Target, an HTH hxlR-type domain-containing protein: MDRGNAFDPDCPTRVVLDRIGDKWTVLVIGALEDGPLRFTEVRTRIGGVAPKVLTQTLRAMERDGLLTRTVHAQVPPRVDYELTALGTSLTAPIAMLTDWAESHLTQILASREGYDAALDAR

Starting antibody Fv, numbered sequentially along each chain: VH: EVQLVQSGAEVKKPGSSVKVSCKASGGSFSSDQFSWVRQAPGQGLEWMGGILPEFDSTNYAQKFQGRVTITADESTSTAYMELSSLRSEDTAVYYCARKEKDEEDGSRYIQSWGQGTLVTVSS VL: NFMLTQPHSVSESPGKTVTISCTRSSGSIISSSVYWYQQRPGSAPTTVIYRDDYRPSGVPDRFSGSIDSSSNSASLTISGLKTEDEADYYCQSKDILTRRPVFGGGTKLTVL

Backbone model:
């Protein structure tokens, strides 16, 4: 099977698409672009992420091969996260999606405002 | 020691294209990040775009989308920037810049600059 | 999509200390590394500070960088000013999502 079928609920491609569409995954990729960082440094750069959420995100990314977690033997132990080649390959798709979102933000916000106003009138 | 040597100055007519080269020496070319930054006379620095040659992954400033193409040739360790549909306001010094991947810790925090290439666009 | 605002010019006497500010308009200054570049007249830029406060080999220790998250700004401080420090100085940061660098407008340092 050279290509998955995302419309099949059991297809592994859905797992990968869910990862790529996760905002915390996108932000971790951005934070790690310039090289390895420790957990607290990643969390500081991203901002507004609970430690448990970031831990879960990093584990999922490691499982999917988007980053590696390295424990350096020192006192105290240093743990670094670094993008793999696969993780780095996502930078261009993410930039394209970000460009789309920023280009249509005004339209999207206007639509949300109109929807919310209609609900309040009900 | 890592050095970046750019191609020589060019004089171009409006509507034409220019392609500037940036030859890198030292280090590993494919794992580094290359950027192009221009500076119009008397003005500040303006990022145009960049490439990660390892992945042929490019990123362009929105202002230059559709007019700039950045490429890399691993066999010659040379990055290129081509700017099309030239206008007089494209008159500037064009710099290449390199963030070399550190072999020990894998980071790309250090940036070196080429000498710059003057491109003059006049009718 | 943010701007980095620097003062247009600063001046100070030899031997004194100057601080050049770099204020980020949106998003946190701590979300990406801040770089500082020196450009002497007629020359290519050179890096004087990387990753907020690190100096490349060969850059004098009288150059220092700092981050102030409460004012959403970075600063370049040059102590013991010398006439050779007369140059334009640019800060740079990056959009964490698009990963596109943004330069400050530059600051002309005059050493009188």
């Amino acid at each position: 099977m050279d290509r998955g079928n995302a419309f099949d609920p059991d297809c592994p491609t859905r797992v990968v698409l869910d990862r790529i569409g996760d905002k915390w995954t996108v932000l971790v990729i951005g934070a790690l672009e310039d090289g390895p960082l420790r957990f607290t440094e990643v969390r500081t750069r991203i901002g507004g992420v609970a430690p448990k959420v970031l831990t879960q995100t990093l584990r999922a990314m490691e499982r999917d091969g988007l980053l590696t977690r390295t424990v350096h033997a020192q006192v105290p132990p240093r743990v670094d996260y670094e993008l793999t080649a696969l993780g780095t390959s996502l930078t261009a798709p993410i930039a394209m999606l970000t460009d789309w979102a920023e280009s249509h933000l005004t339209q999207i916000l206007a639509s949300r405002e109109g929807y919310d106003a209609a609900l309040d009138a009900r | 020691e890592v050095q970046l040597v750019q191609s020589g100055a060019e004089v171009k007519k409006p509507g034409s294209s220019v392609k500037v080269s940036c030859k890198a020496s030292g280090g590993s070319f494919s794992s580094d990040q290359f950027s192009w930054v221009r500076q119009a006379p008397g003005q500040g620095l303006e990022w145009m775009g960049g490439i990660l040659p390892e992945f042929d992954s490019t990123n362009y400033a929105q202002k230059f989308q559709g007019r700039v193409t950045i490429t890399a040739d691993e066999s010659t360790s040379t990055a290129y920037m081509e700017l099309s549909s030239l206008r007089s306001e494209d008159t500037a010094v064009y710099y290449c810049a390199r963030k070399e991947k550190d072999e020990e810790d894998g980071s790309r925090y250090i940036q070196s600059w080429g000498q710059g290439t003057l491109v003059t666009v006049s009718s | 999509n943010f701007m980095l605002t620097q003062p247009h010019s600063v001046s100070e006497s030899p031997g004194k200390t100057v601080t050049i500010s770099c204020t980020r308009s949106s998003g946190s200054i701590i979300s990406s590394s801040v770089y500082w570049y020196q450009q002497r007249p007629g020359s290519a830029p050179t890096t004087v500070i990387y990753r907020d406060d690190y100096r490349p080999s060969g850059v004098p220790d009288r150059f220092s960088g700092s981050i102030d998250s409460s004012s959403n700004s970075a600063s370049l401080t040059i102590s013991g000013l010398k006439t050779e420090d007369e140059a334009d100085y640019y800060c740079q940061s990056k959009d964490i999502l698009t990963r596109r660098p943004v330069f400050g407008g530059g600051t002309k340092l005059t050493v009188l």

All structures and binding effects here were predicted by computation, not measured.

## VH S57T

This CDR-H2 substitution was predicted to be neutral, so the starting design remained the template (the best design so far). Ser57 only grazed target Thr91 and Ala92, and threonine made no lasting contact, suggesting that little depended on this side chain.

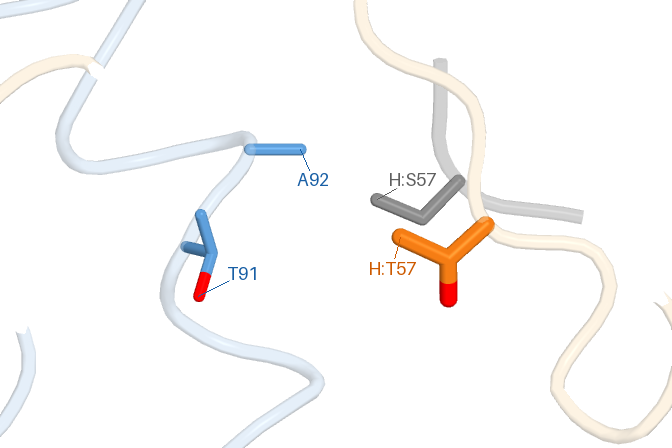
VH S57T by target Thr91 and Ala92, with the old side chain gray, the new one orange and target residues blue. Each close-up shows one of several predicted models, with close polar atoms joined by dashes; a bond that most other predictions lack is treated as absent in the text.

## VH R108A

Trimming this CDR-H3 arginine left the modelled interaction about the same, and the template stayed. Alanine kept the main-chain hydrogen bond to the backbone of target Asp34, which needs no side chain. VL Arg99 lost its bond to the backbone of target Thr91 without evident cost.

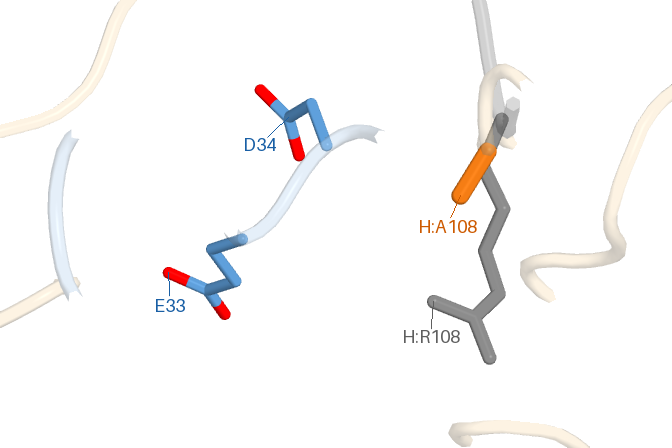
VH R108A with target Glu33 and Asp34.

## VL I30V

With valine at this CDR-L1 position the modelled interaction got stronger, and the mutant became the template. Ile30 had rested against target Thr44, whereas valine, one carbon smaller, only brushed Thr44 and Arg45. That lighter contact did not explain the gain.

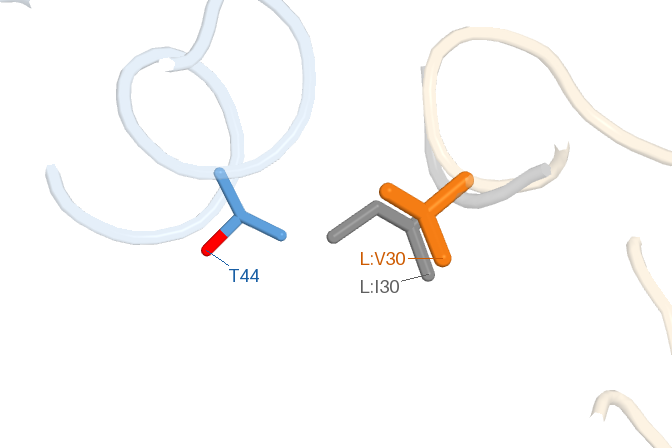
VL I30V with target Thr44.

## VL S32E

Glutamate here in CDR-L1 was predicted to be neutral and was not kept. Serine had scarcely reached target Arg45. Glutamate formed a salt bridge with it but also lay near the negative target Asp34, so attraction and repulsion may have cancelled. New contacts elsewhere, including VH Lys101 with target Glu82, brought no net benefit.

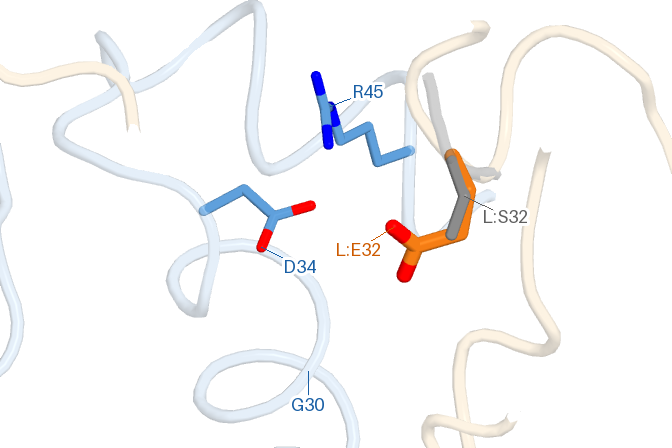
VL S32E with target Gly30, Asp34 and Arg45.

## VL S31D

An acid one position earlier weakened the modelled interaction and was dropped. Like serine, aspartate only skimmed target Arg45, forming no salt bridge. The contacts gave no clear reason for the loss.

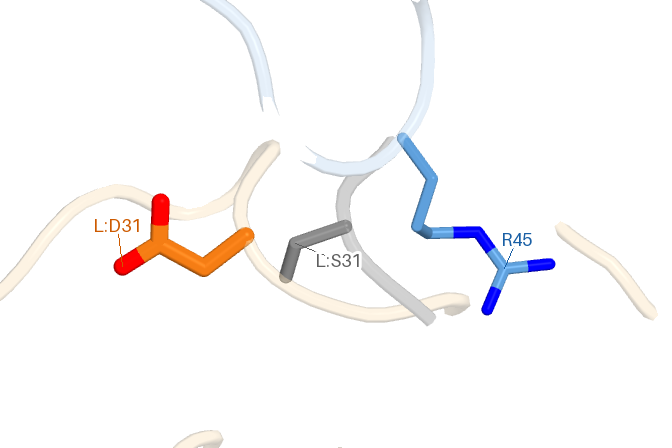
VL S31D with target Arg45.

## VL S33P

Proline in CDR-L1 made little difference to predicted binding, leaving the template unchanged. The hydrogen bond from Ser33 to target Arg45 gave way to packing by the compact ring, perhaps an even trade.

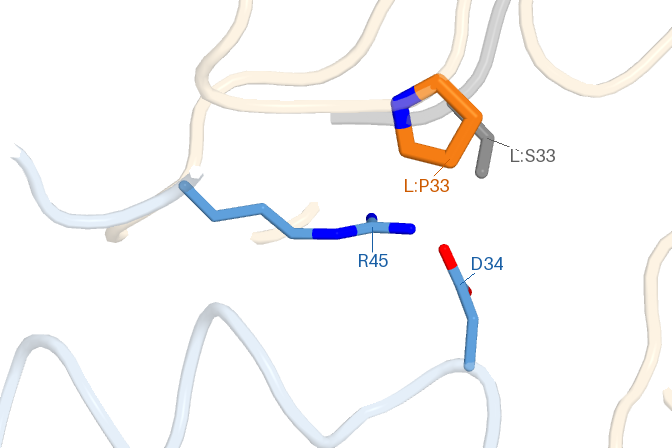
VL S33P with target Asp34 and Arg45.

## VH Y109R

This CDR-H3 substitution was predicted to be beneficial and was carried forward. Tyr109 had touched target Asp34 in the starting design but held no stable contact in the template, and neither did arginine. Elsewhere, VH Lys101 gained a salt bridge to target Glu82, VH Phe55 moved from target Thr88 to Ser89, and VH Leu52 took over Thr88. The benefit may have been indirect, through this shift or through extra positive charge near an acidic surface.

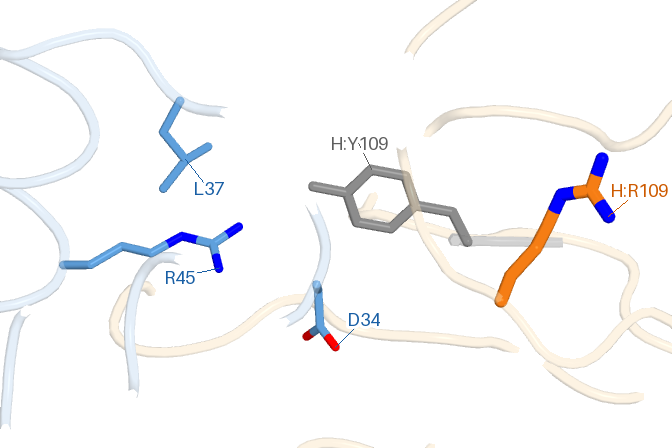
VH Y109R with target Asp34, Leu37 and Arg45.

## VH G106Y

The modelled interaction became far weaker with this CDR-H3 mutant, which was discarded. Despite its size, tyrosine touched target Gly35, Pro36 and Glu82 only lightly, as glycine had. VL Tyr35 lost a hydrogen bond to target Asp34, and the shift in CDR-H2 packing was reversed. Glycine may have allowed a loop shape that tyrosine could not adopt.

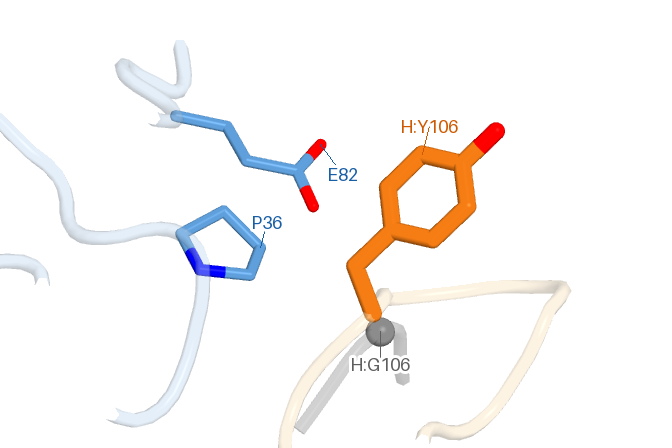
VH G106Y with target Pro36 and Glu82.

## VL R100L

Leucine at this CDR-L3 position was predicted to be strongly deleterious, so arginine stayed. Arg100 had formed a salt bridge with target Asp99, while the shorter, uncharged leucine found no lasting partner. VH Gln62 also lost its hydrogen bond to that aspartate. Giving up both polar contacts probably accounted for much of the cost.

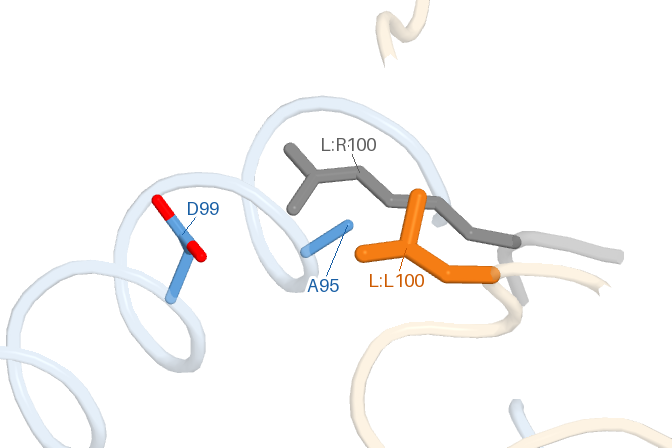
VL R100L with target Ala95 and Asp99.

## VH R108Y

Tyrosine here made the modelled interaction weaker and was not retained. It preserved the backbone bond to target Asp34 and added packing there, but VL Tyr35 stopped packing against that residue. VH Leu52 and Gln62 also lost contacts with target Thr88 and Asp99, respectively. Since alanine had been tolerated on an earlier template, disturbance by the ring seemed a likelier cause than loss of charge.

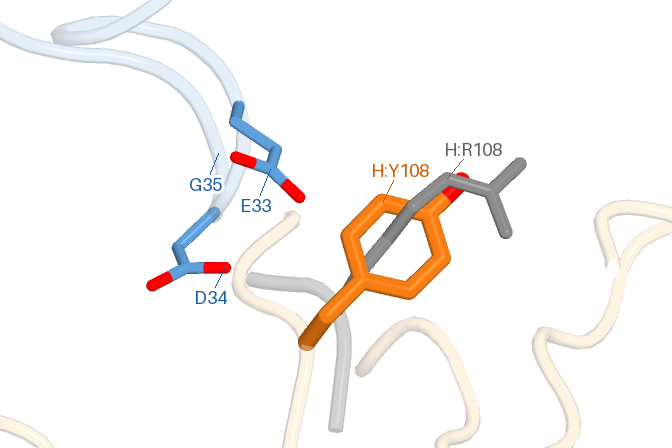
VH R108Y with target Glu33, Asp34 and Gly35.

## VL S31T

This conservative substitution was predicted to be deleterious and was set aside. Threonine retained a hydroxyl and the same faint contact with target Arg45, so the contacts left the result unexplained.

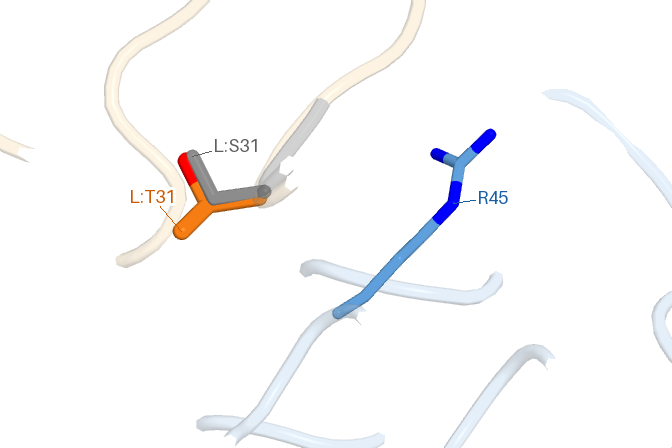
VL S31T with target Arg45.

## VL S33W

Tryptophan greatly weakened the modelled interaction, and the template kept serine. Like proline, it exchanged the hydrogen bond to target Arg45 for packing, so that exchange alone was an unlikely cause. Its bulk may have displaced the binder: CDR-H2 packing shifted around target Thr88 and Ser89, and VH Gln62 lost its bond to target Asp99.

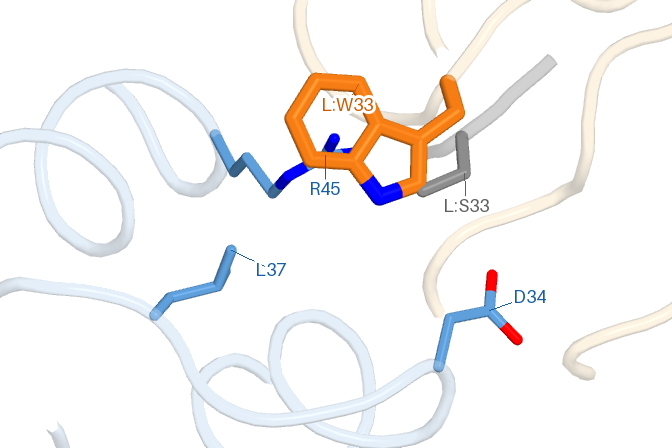
VL S33W with target Asp34, Leu37 and Arg45.

## VH S107Y

The modelled interaction grew stronger with this CDR-H3 mutant, which became the template. Serine had made only glancing contact with the target loop from Asp34 to Pro36. Tyrosine lay against target Asp34 and Gly35 and hydrogen-bonded to target Arg45, so a long ring with a polar tip appeared to suit the site. VH Arg108 also gained packing against target Asp34, and VL Arg51 a salt bridge with target Glu41, although VH Leu52 and VL Tyr35 lost packing contacts.

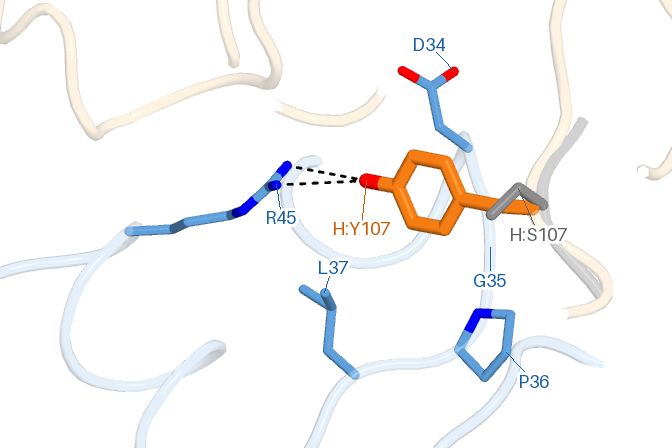
VH S107Y with target Asp34, Gly35, Pro36, Leu37 and Arg45.

## VL S33P on the updated template

Proline was again predicted to be neutral and was not adopted. It gave up serine's hydrogen bond to target Arg45 and packed against both that residue and target Asp34. A new backbone hydrogen bond between VL Val30 and target Arg45 may have helped compensate.

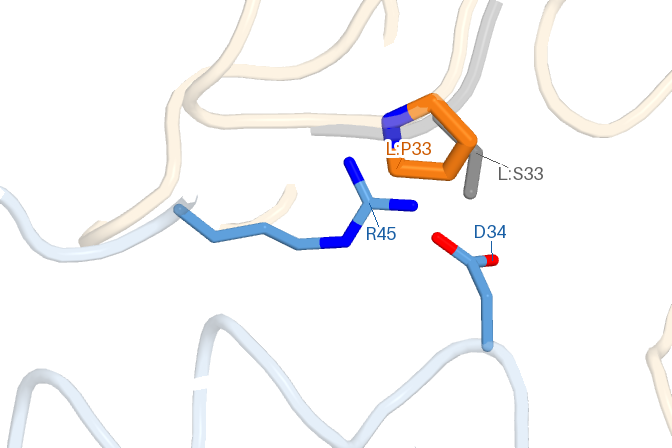
VL S33P with target Asp34 and Arg45.

## VL R99E

Reversing this CDR-L3 charge weakened the modelled interaction, so the template stood. Arg99 had formed a salt bridge with target Glu33 and a hydrogen bond to the backbone of target Gly30. Glutamate still packed against target Gly30, Glu33 and Thr91, but lost both polar links and set one acid beside another, the probable source of the penalty.

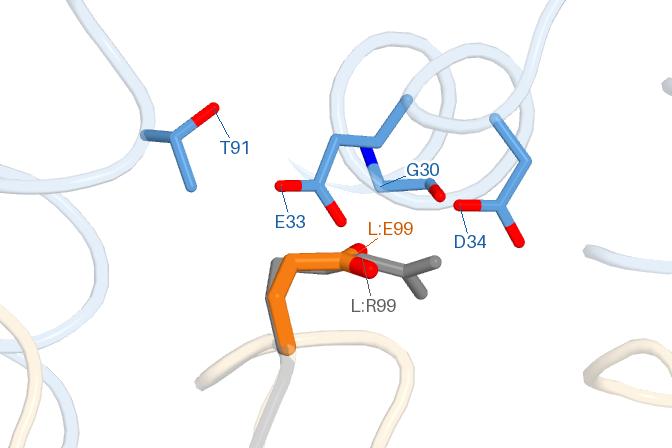
VL R99E with target Gly30, Glu33, Asp34 and Thr91.

## VL S31A

Alanine was predicted to be deleterious and was left out. The marginal contact with target Arg45 persisted, while VL Ile96 moved from target Leu27 to Ala31. With aspartate and threonine also unfavorable, serine may have supported the shape of CDR-L1, though the contacts did not establish this.

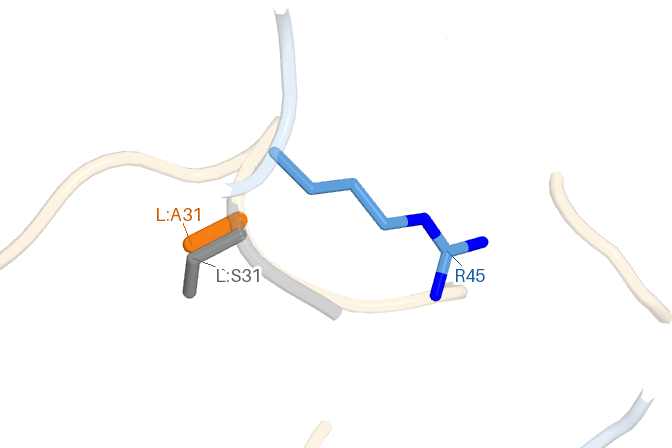
VL S31A with target Arg45.

## VL L97I

Swapping this CDR-L3 leucine for its isomer gave a weaker modelled interaction, and leucine was retained. Leu97 had leaned on target Thr98, whereas isoleucine met target Leu27. VL Thr98 also lost its contact with target Thr98, and VL Arg99 its bond to target Gly30. Branching closer to the backbone may have repositioned the loop.

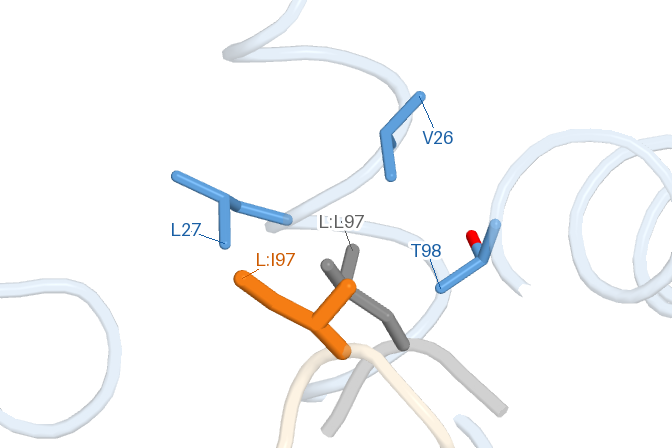
VL L97I with target Val26, Leu27 and Thr98.

## The resulting design

The best design combined VL I30V, VH Y109R and VH S107Y: VH: EVQLVQSGAEVKKPGSSVKVSCKASGGSFSSDQFSWVRQAPGQGLEWMGGILPEFDSTNYAQKFQGRVTITADESTSTAYMELSSLRSEDTAVYYCARKEKDEEDGYRRIQSWGQGTLVTVSS VL: NFMLTQPHSVSESPGKTVTISCTRSSGSIVSSSVYWYQQRPGSAPTTVIYRDDYRPSGVPDRFSGSIDSSSNSASLTISGLKTEDEADYYCQSKDILTRRPVFGGGTKLTVL

Its modelled interaction was far stronger than that of the starting design, with moderate confidence in the predicted interface.

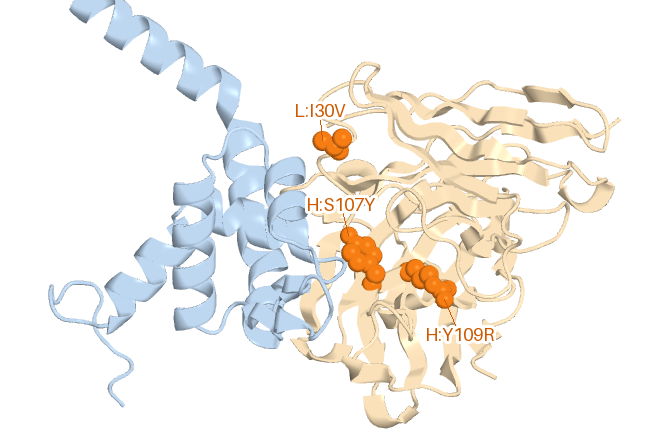
The whole final complex, with the target pale blue, the binder pale orange and side chains that differ from the start as orange spheres.

Against this target, the predictions favored basic side chains facing its acids. VL Arg99 paired with target Glu33 and VL Arg100 with target Asp99, and replacing either was costly. Other salt bridges, not tested by substitution, joined VL Lys94 to target Glu33 and Asp34, VH Lys99 to target Asp34, VH Lys101 to target Glu82, and VL Arg51 to target Glu41.

At the target's Asp34 loop, the predictions favored tyrosine at VH 107 beside a backbone hydrogen bond from VH 108, plus arginine at VH 109 despite its lack of steady contact. Hydrophobic packing on the target helices came from VH Phe55 and VL Val30, Ile96 and Leu97, with valine at VL 30 and leucine at VL 97 each preferred to isoleucine.

The predictions also favored keeping glycine at VH 106, serine at VL 31 and a compact serine or proline at VL 33. They argued against large aromatics at VH 106, VH 108 and VL 33, an acid facing target Glu33, and leaving target Asp99 without its arginine partner.